# Substitutions in a minibinder against a HicB family antitoxin

The target is a HicB family antitoxin from a type II toxin-antitoxin system of Cyanophyceae, possibly a single domain of the protein.

Target sequence: MEFYSVVLRKSSGYWVALCLENGIVAQGDNPEQSISKLQEAIESFLLVCETEEKVDQSPISILELHEFLTIDEDNKSNSYELRKVYA

Starting minibinder, 91 residues: SFSSLMREVKKAAKEAIELIKETDIKEEYRDELIKMLNEIIEAKSKEEIKERLEKLEKRLDEIDETGDPGADLALIYAYAFVFITIILLSQ

Predicted complex (target, then binder):
Amino acid sequence: MEFYSVVLRKSSGYWVALCLENGIVAQGDNPEQSISKLQEAIESFLLVCETEEKVDQSPISILELHEFLTIDEDNKSNSYELRKVYA
Amino acid sequence: SFSSLMREVKKAAKEAIELIKETDIKEEYRDELIKMLNEIIEAKSKEEIKERLEKLEKRLDEIDETGDPGADLALIYAYAFVFITIILLSQ
């Protein structure tokens, strides 16, 4: 099963997507665009990993996820979503 | 090593437990998820971790299917724990 675990957060006027497997973040005007940009960033990252022997990858921690979900302390109503994004 | 794996799994599980307690999830679901997370902390092999993760993920799917918006944040933390632990197991 080959997919990335993605958490989406709505910010003021845009969406931010976080990949749990590697901590890569991207943003877009809507959920779908943020995921598309995230996939592009992950593809670029993977190309770097293929050309370099010692690139370490680590998933984010639960506390890092919490920080991502709470980064905008002025936002009184947050929208969150967890998705599987297939490659 | 299994010892270093369990150290990371235990840390992630305890973080998830504490964050789930702060969500709006119904007490029944909260207590059940916390119990399942503690059972994973007590695992003694990779096979037990995988079995207990599968059970937890299935239960998360069932809770998600109820459509209760009060569970959404707790489900995010619990699913994140499942996925992070699967990644740790693959290392």
């Amino acid at each position: 099963m080959e997919f990335y675990s993605v958490v989406l957060r709505k910010s003021s006027g845009y969406w931010v997507a976080l990949c749990l497997e590697n901590g890569i973040v991207a943003q877009g005007d809507n959920p779908e665009q943020s995921i598309s940009k995230l996939q592009e960033a992950i593809e670029s990252f993977l190309l770097v990993c293929e050309t370099e022997e010692k690139v370490d990858q680590s998933p984010i921690s639960i506390l890092e996820l919490h920080e991502f979900l709470t980064i905008d302390e002025d936002n009184k109503s947050n929208s969150y979503e967890l998705r599987k994004v297939y490659a | 090593s299994f010892s270093s794996l369990m150290r990371e799994v235990k840390k992630a599980a305890k973080e998830a437990i504490e964050l789930i307690k702060e969500t709006d999830i119904k007490e029944e679901y909260r207590d059940e998820l916390i119990k399942m997370l503690n059972e994973i902390i007590e695992a003694k092999s990779k096979e037990e971790i995988k079995e207990r993760l599968e059970k937890l993920e299935k239960r998360l799917d069932e809770i998600d299917e109820t459509g209760d918006p009060g569970a959404d944040l707790a489900l995010i933390y619990a699913y994140a724990f499942v996925f992070i632990t699967i990644i740790l197991l693959s290392q």

The site on the target combines a helix bearing I62, L65, H66 and L69, strand residues including V7, Y80 and L82, and loop residues including E21 and the stretch from D56 to S61. The binder initially meets it with E15 and L19 of helix 1 and with I76, Y77, Y79, F83, I84 and I87 of helix 4. Every structure and binding outcome here is computed, and nothing is measured.

## I87L

Within the starting binder, I87L leaves the predicted affinity for the target about the same. Leucine rests against the target's E21 and P59 as isoleucine does, although the binder's I84 loses its contact with P59. Rearranging an aliphatic side chain of the same size seems to offer little, and the starting design stays.

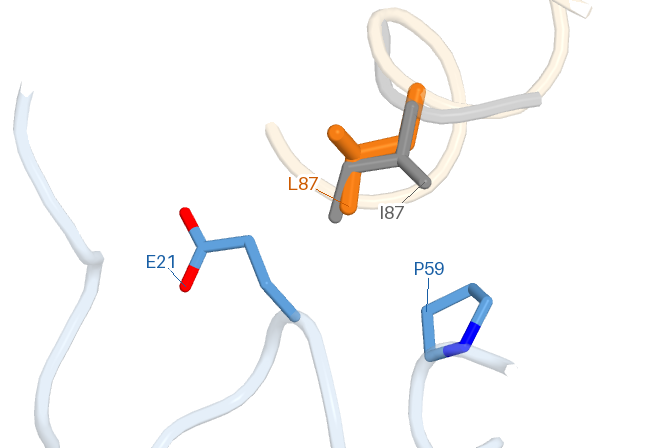
I87L beside target E21 and P59, with the old side chain gray, the new one orange and target residues blue. Only one of the repeated predictions is pictured each time, with dashes for its possible hydrogen bonds; only those that persist from model to model count as bonds in the text.

## I87W

Relative to the starting design, I87W makes the predicted interaction much stronger. Tryptophan keeps the contact with the target's P59 and trades E21 for S58. Aromatic rings often stack well against proline, so the broad indole plausibly covers this loop better than isoleucine or leucine can. W87 is carried forward.

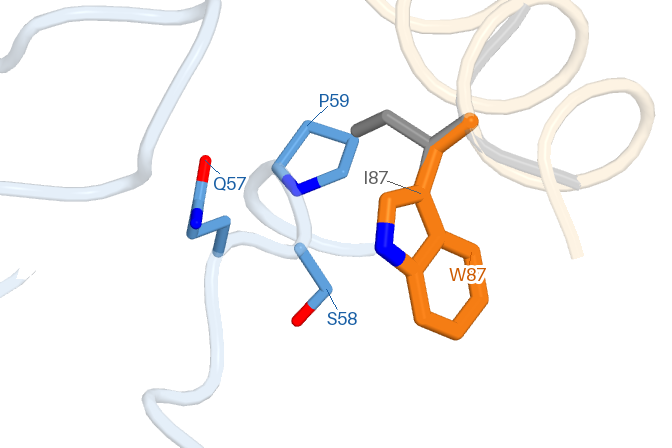
I87W near target Q57, S58 and P59, with the old binder laid onto the new pose.

## L19R

Swapped into the best design so far, L19R does not appreciably alter modelled binding. Leucine lies against the target's I62 and H66, whereas arginine keeps only H66, and the binder's E15 parts from target L63. Arginine's long hydrocarbon stem may partly stand in for leucine. L19 stays.

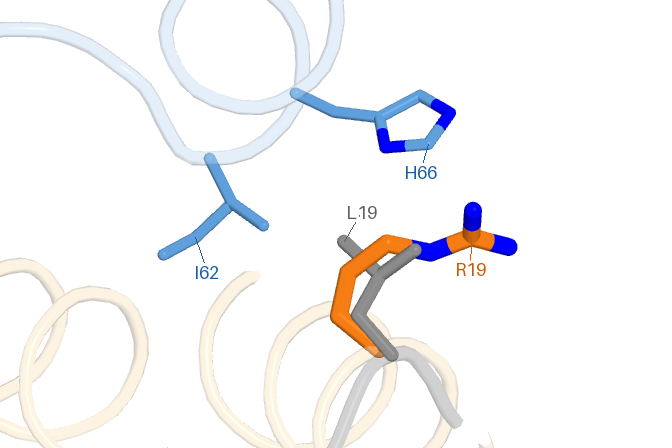
L19R beside target I62 and H66.

## E15N

Within the binder, E15N sharply decreases predicted affinity, so E15 is retained. Both side chains lie against the target's I62 and L63, and the binder's L73 even gains a contact with target Y80, so the contacts do not explain the loss. The missing negative charge or asparagine's lower helix propensity could contribute.

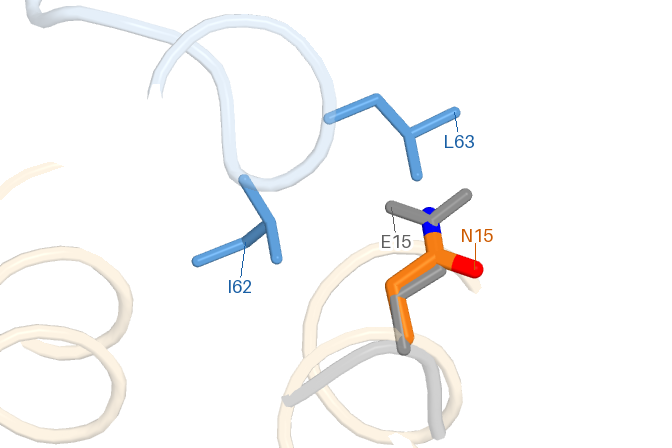
E15N beside target I62 and L63.

## L73Y

Relative to the best design so far, L73Y makes the computed interaction neither clearly stronger nor weaker. Leucine only grazes the target's L69, while tyrosine settles against L69 and Y80. Meanwhile the binder's W87 loses contact with target S58, which may offset the added packing. L73 stays.

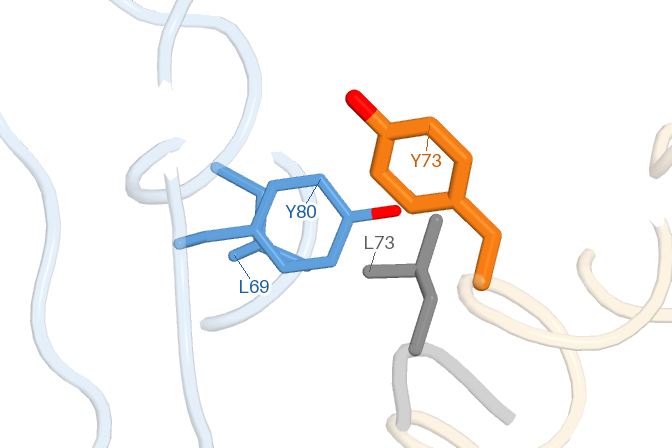
L73Y beside target L69 and Y80.

## I76V

Swapped into the best design so far, I76V impairs predicted binding and is dropped. Isoleucine presses against the target's strand residues Y80 and L82. Valine, one carbon smaller, only brushes these and nearby V7, L65 and L69. It probably underfills this hydrophobic patch, and a new contact between binder L73 and target Y80 does not compensate.

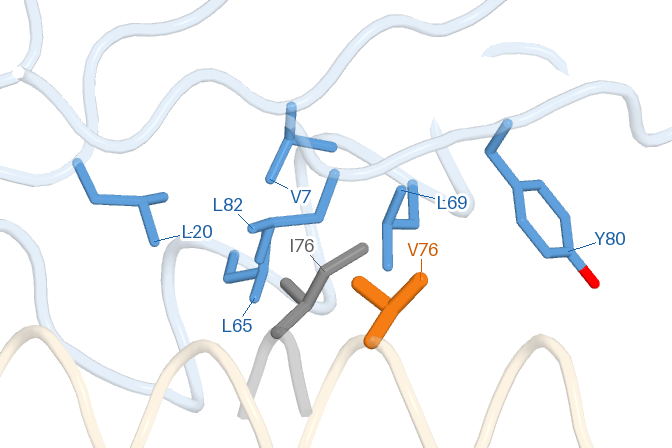
I76V among target V7, L20, L65, L69, Y80 and L82.

## D72G

Within the binder, D72G leaves the expected affinity essentially unchanged. Neither aspartate nor glycine makes a lasting contact with the target from this position in helix 4, which suggests that the carboxylate contributes little. The substitution is not kept.

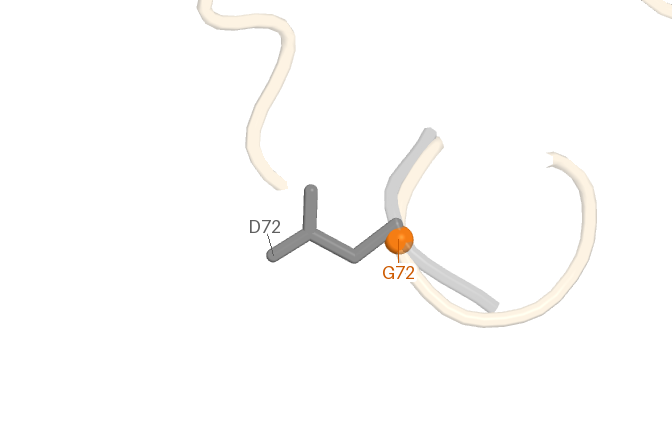
D72G with the old binder laid onto the new pose and no target residue near enough to draw.

## I84V

Relative to the best design so far, I84V leaves the predicted interaction about as strong. Valine still reaches the target's P59, as isoleucine does. The same trimming that is costly at binder position 76 is tolerated here, perhaps because the contact survives. I84 stays.

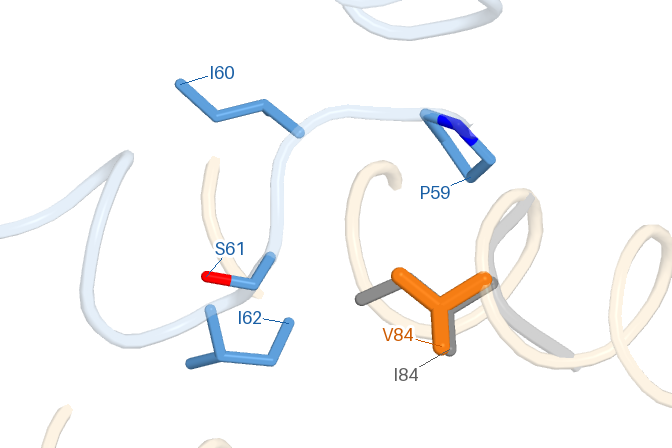
I84V beside target P59, I60, S61 and I62.

## L19S

Swapped into the best design so far, L19S impairs modelled binding and is set aside. Small, polar serine scarcely reaches the target's I62 and H66, both of which leucine covers, although binder L73 gains target Y80. Read alongside the tolerated arginine, this suggests that position 19 needs enough length to lie against the target helix.

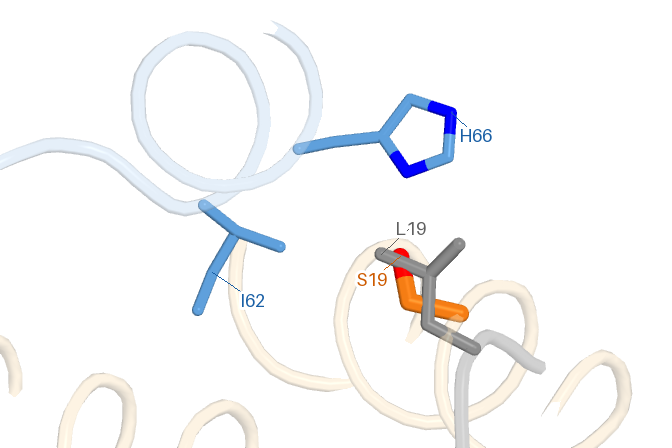
L19S beside target I62 and H66.

## L73P

Within the binder, L73P has little effect on predicted affinity. A glancing contact with the target's L69 gives way to an equally faint one with Y80. Elsewhere, binder L19, I76 and Y77 gain target L63, L69 and I62 respectively, while binder W87 loses target S58. Proline usually disturbs a helix, but the model appears to accommodate it here. L73 stays.

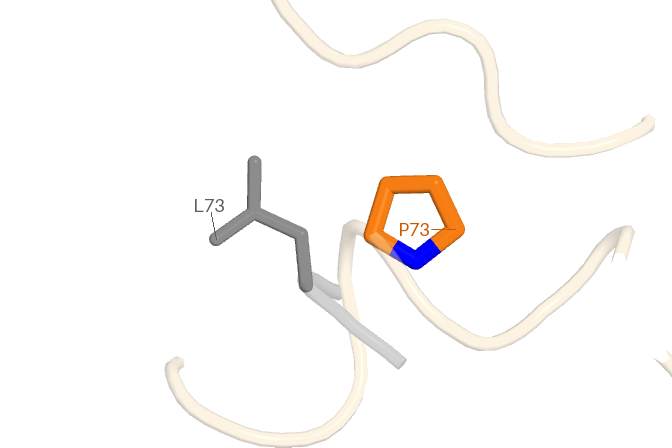
L73P with the old binder laid onto the new pose and no target residue close enough to show.

## D72L

Relative to the best design so far, D72L makes the predicted interaction stronger. Where aspartate has no stable partner, leucine lies against the target's Y80, plausibly burying nonpolar surface that neither aspartate nor glycine can.

Farther along helix 4, binder W87 now rests against target D56, and both W87 and Q91 hydrogen-bond to it, so the gain may not be wholly local. L72 is carried forward with W87.

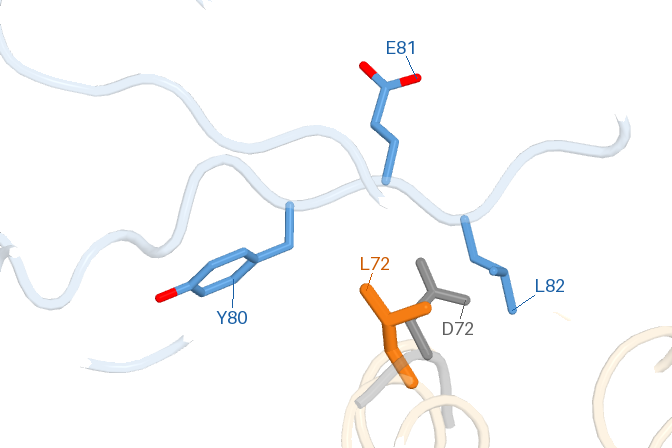
D72L beside target Y80, E81 and L82.

## A16V

Swapped into the best design so far, A16V boosts computed binding. From helix 1, alanine hardly reaches the target's I62, whereas valine fits against it, probably closing a small hydrophobic gap. The contacts of binder W87 and Q91 with target D56 disappear, which suggests that those hydrogen bonds are dispensable. V16 joins L72 and W87.

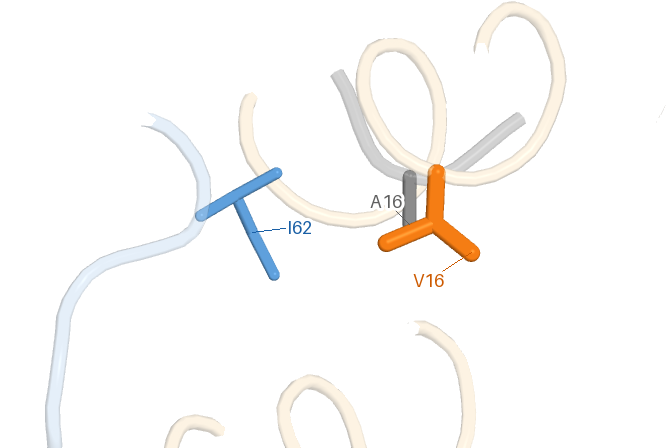
A16V beside target I62.

## L72H

Within the binder, L72H greatly decreases predicted affinity, and L72 stays. Histidine replaces leucine's packing against the target's Y80 with a hydrogen bond to that residue's backbone. Binder I76 shifts from target V7 and L65 to Y80, binder L73 loses target L69, and binder F83 gains target L82 and K84. A polar group must shed water to form a hydrogen bond, and this one apparently cannot repay the lost hydrophobic packing.

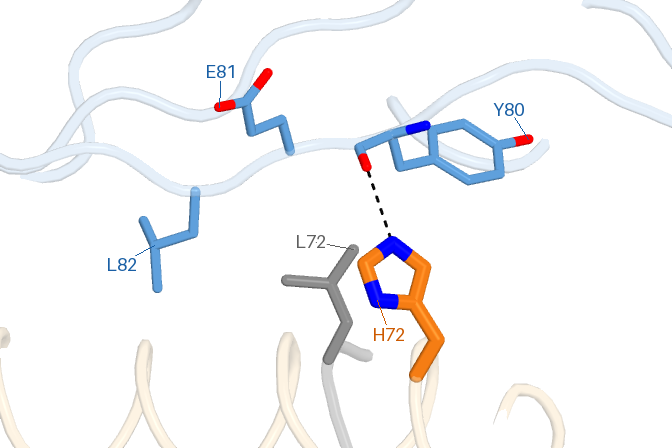
L72H beside target Y80, E81 and L82.

## Y79S

Relative to the best design so far, Y79S makes the modelled interaction neither notably stronger nor weaker. Tyrosine leans on the target's L82, while serine merely skims L20, and binder L72 gains target E81. Despite sitting in the interface, the large ring seems to contribute little. The variant is not carried forward.

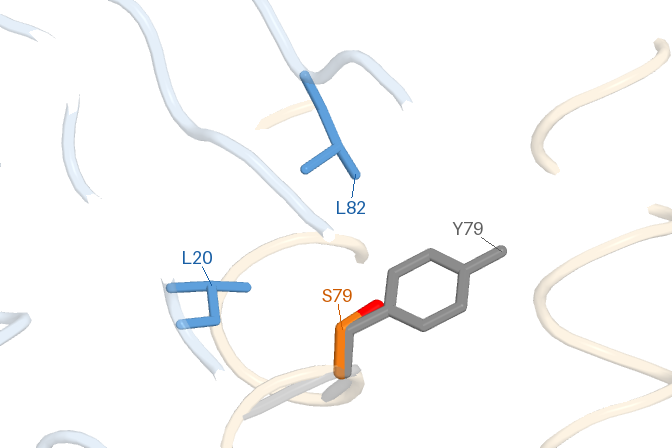
Y79S near target L20 and L82.

## L72M

Swapped into the best design so far, L72M impairs predicted binding, so leucine remains. Methionine keeps the contact with the target's Y80 and adds E81, so the contacts alone do not account for the result. Its flexible chain may cost more to fix in place, or fit the ring less snugly than branched leucine.

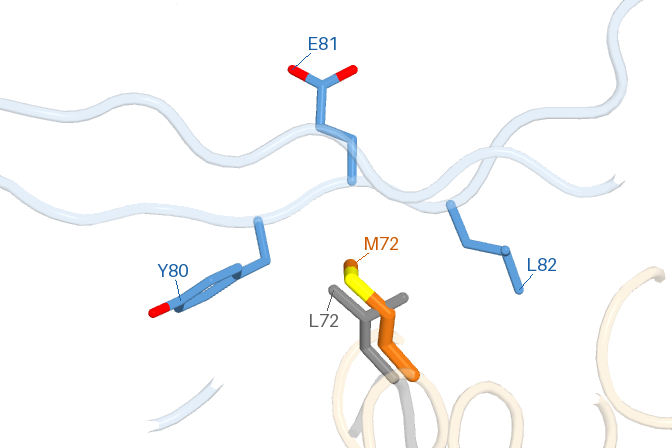
L72M beside target Y80, E81 and L82.

## W87T

Within the binder, W87T decreases the expected affinity and is not kept. Threonine holds the target's P59 but loses S58, consistent with this loop favoring a broad ring. Other contacts shift too: binder I76 loses target L65 and L82, binder L73 moves from target L69 to Y80, and binder F83 and I84 gain target F3 and I60 respectively.

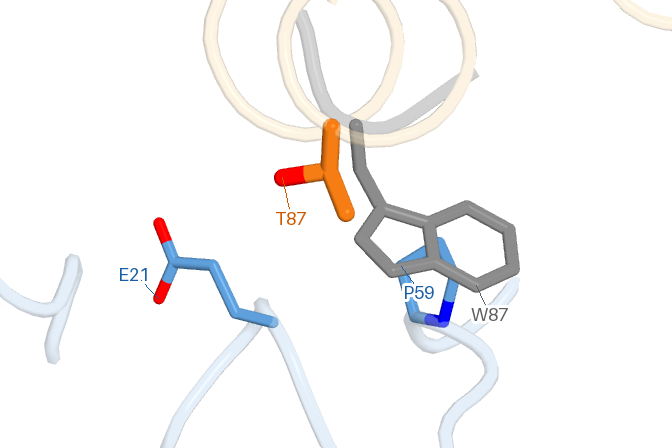
W87T near target E21 and P59, with the old binder laid onto the new pose.

## What the target wants from a binder

The best design overall carries A16V, D72L and I87W. It is predicted to bind far better than the start, and its interface is modelled with confidence.

Final sequence: SFSSLMREVKKAAKEVIELIKETDIKEEYRDELIKMLNEIIEAKSKEEIKERLEKLEKRLDEIDETGDPGALLALIYAYAFVFITIWLLSQ

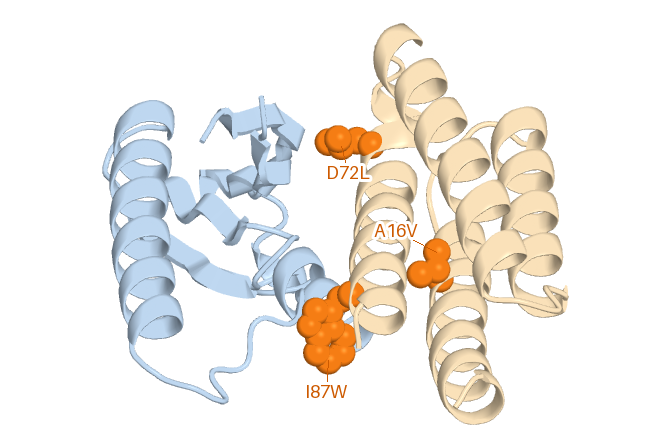
The final complex, with the target pale blue, the binder pale orange and side chains that differ from the start as orange spheres.

The predictions favor a largely hydrophobic face on binder helix 4, with each side chain sized to its place. Tryptophan at 87 covers the target's S58 and P59, leucine at 72 meets target Y80, and isoleucine at 76 fills the patch formed by target V7, L65, L69 and L82. Binder Y77 hydrogen-bonds to target H66, and binder F83 touches target S5, L20, E21 and P59, but no variant tests either position.

On binder helix 1, the predictions favor glutamate at 15 and valine at 16 against target I62, and a side chain at 19 long enough to reach target H66. Binder positions 73, 79 and 84 tolerate the substitutions tried. The changes to avoid, on these predictions, are shrinking the side chains at 19, 76 or 87, placing asparagine at 15, and replacing leucine at 72 with histidine or methionine.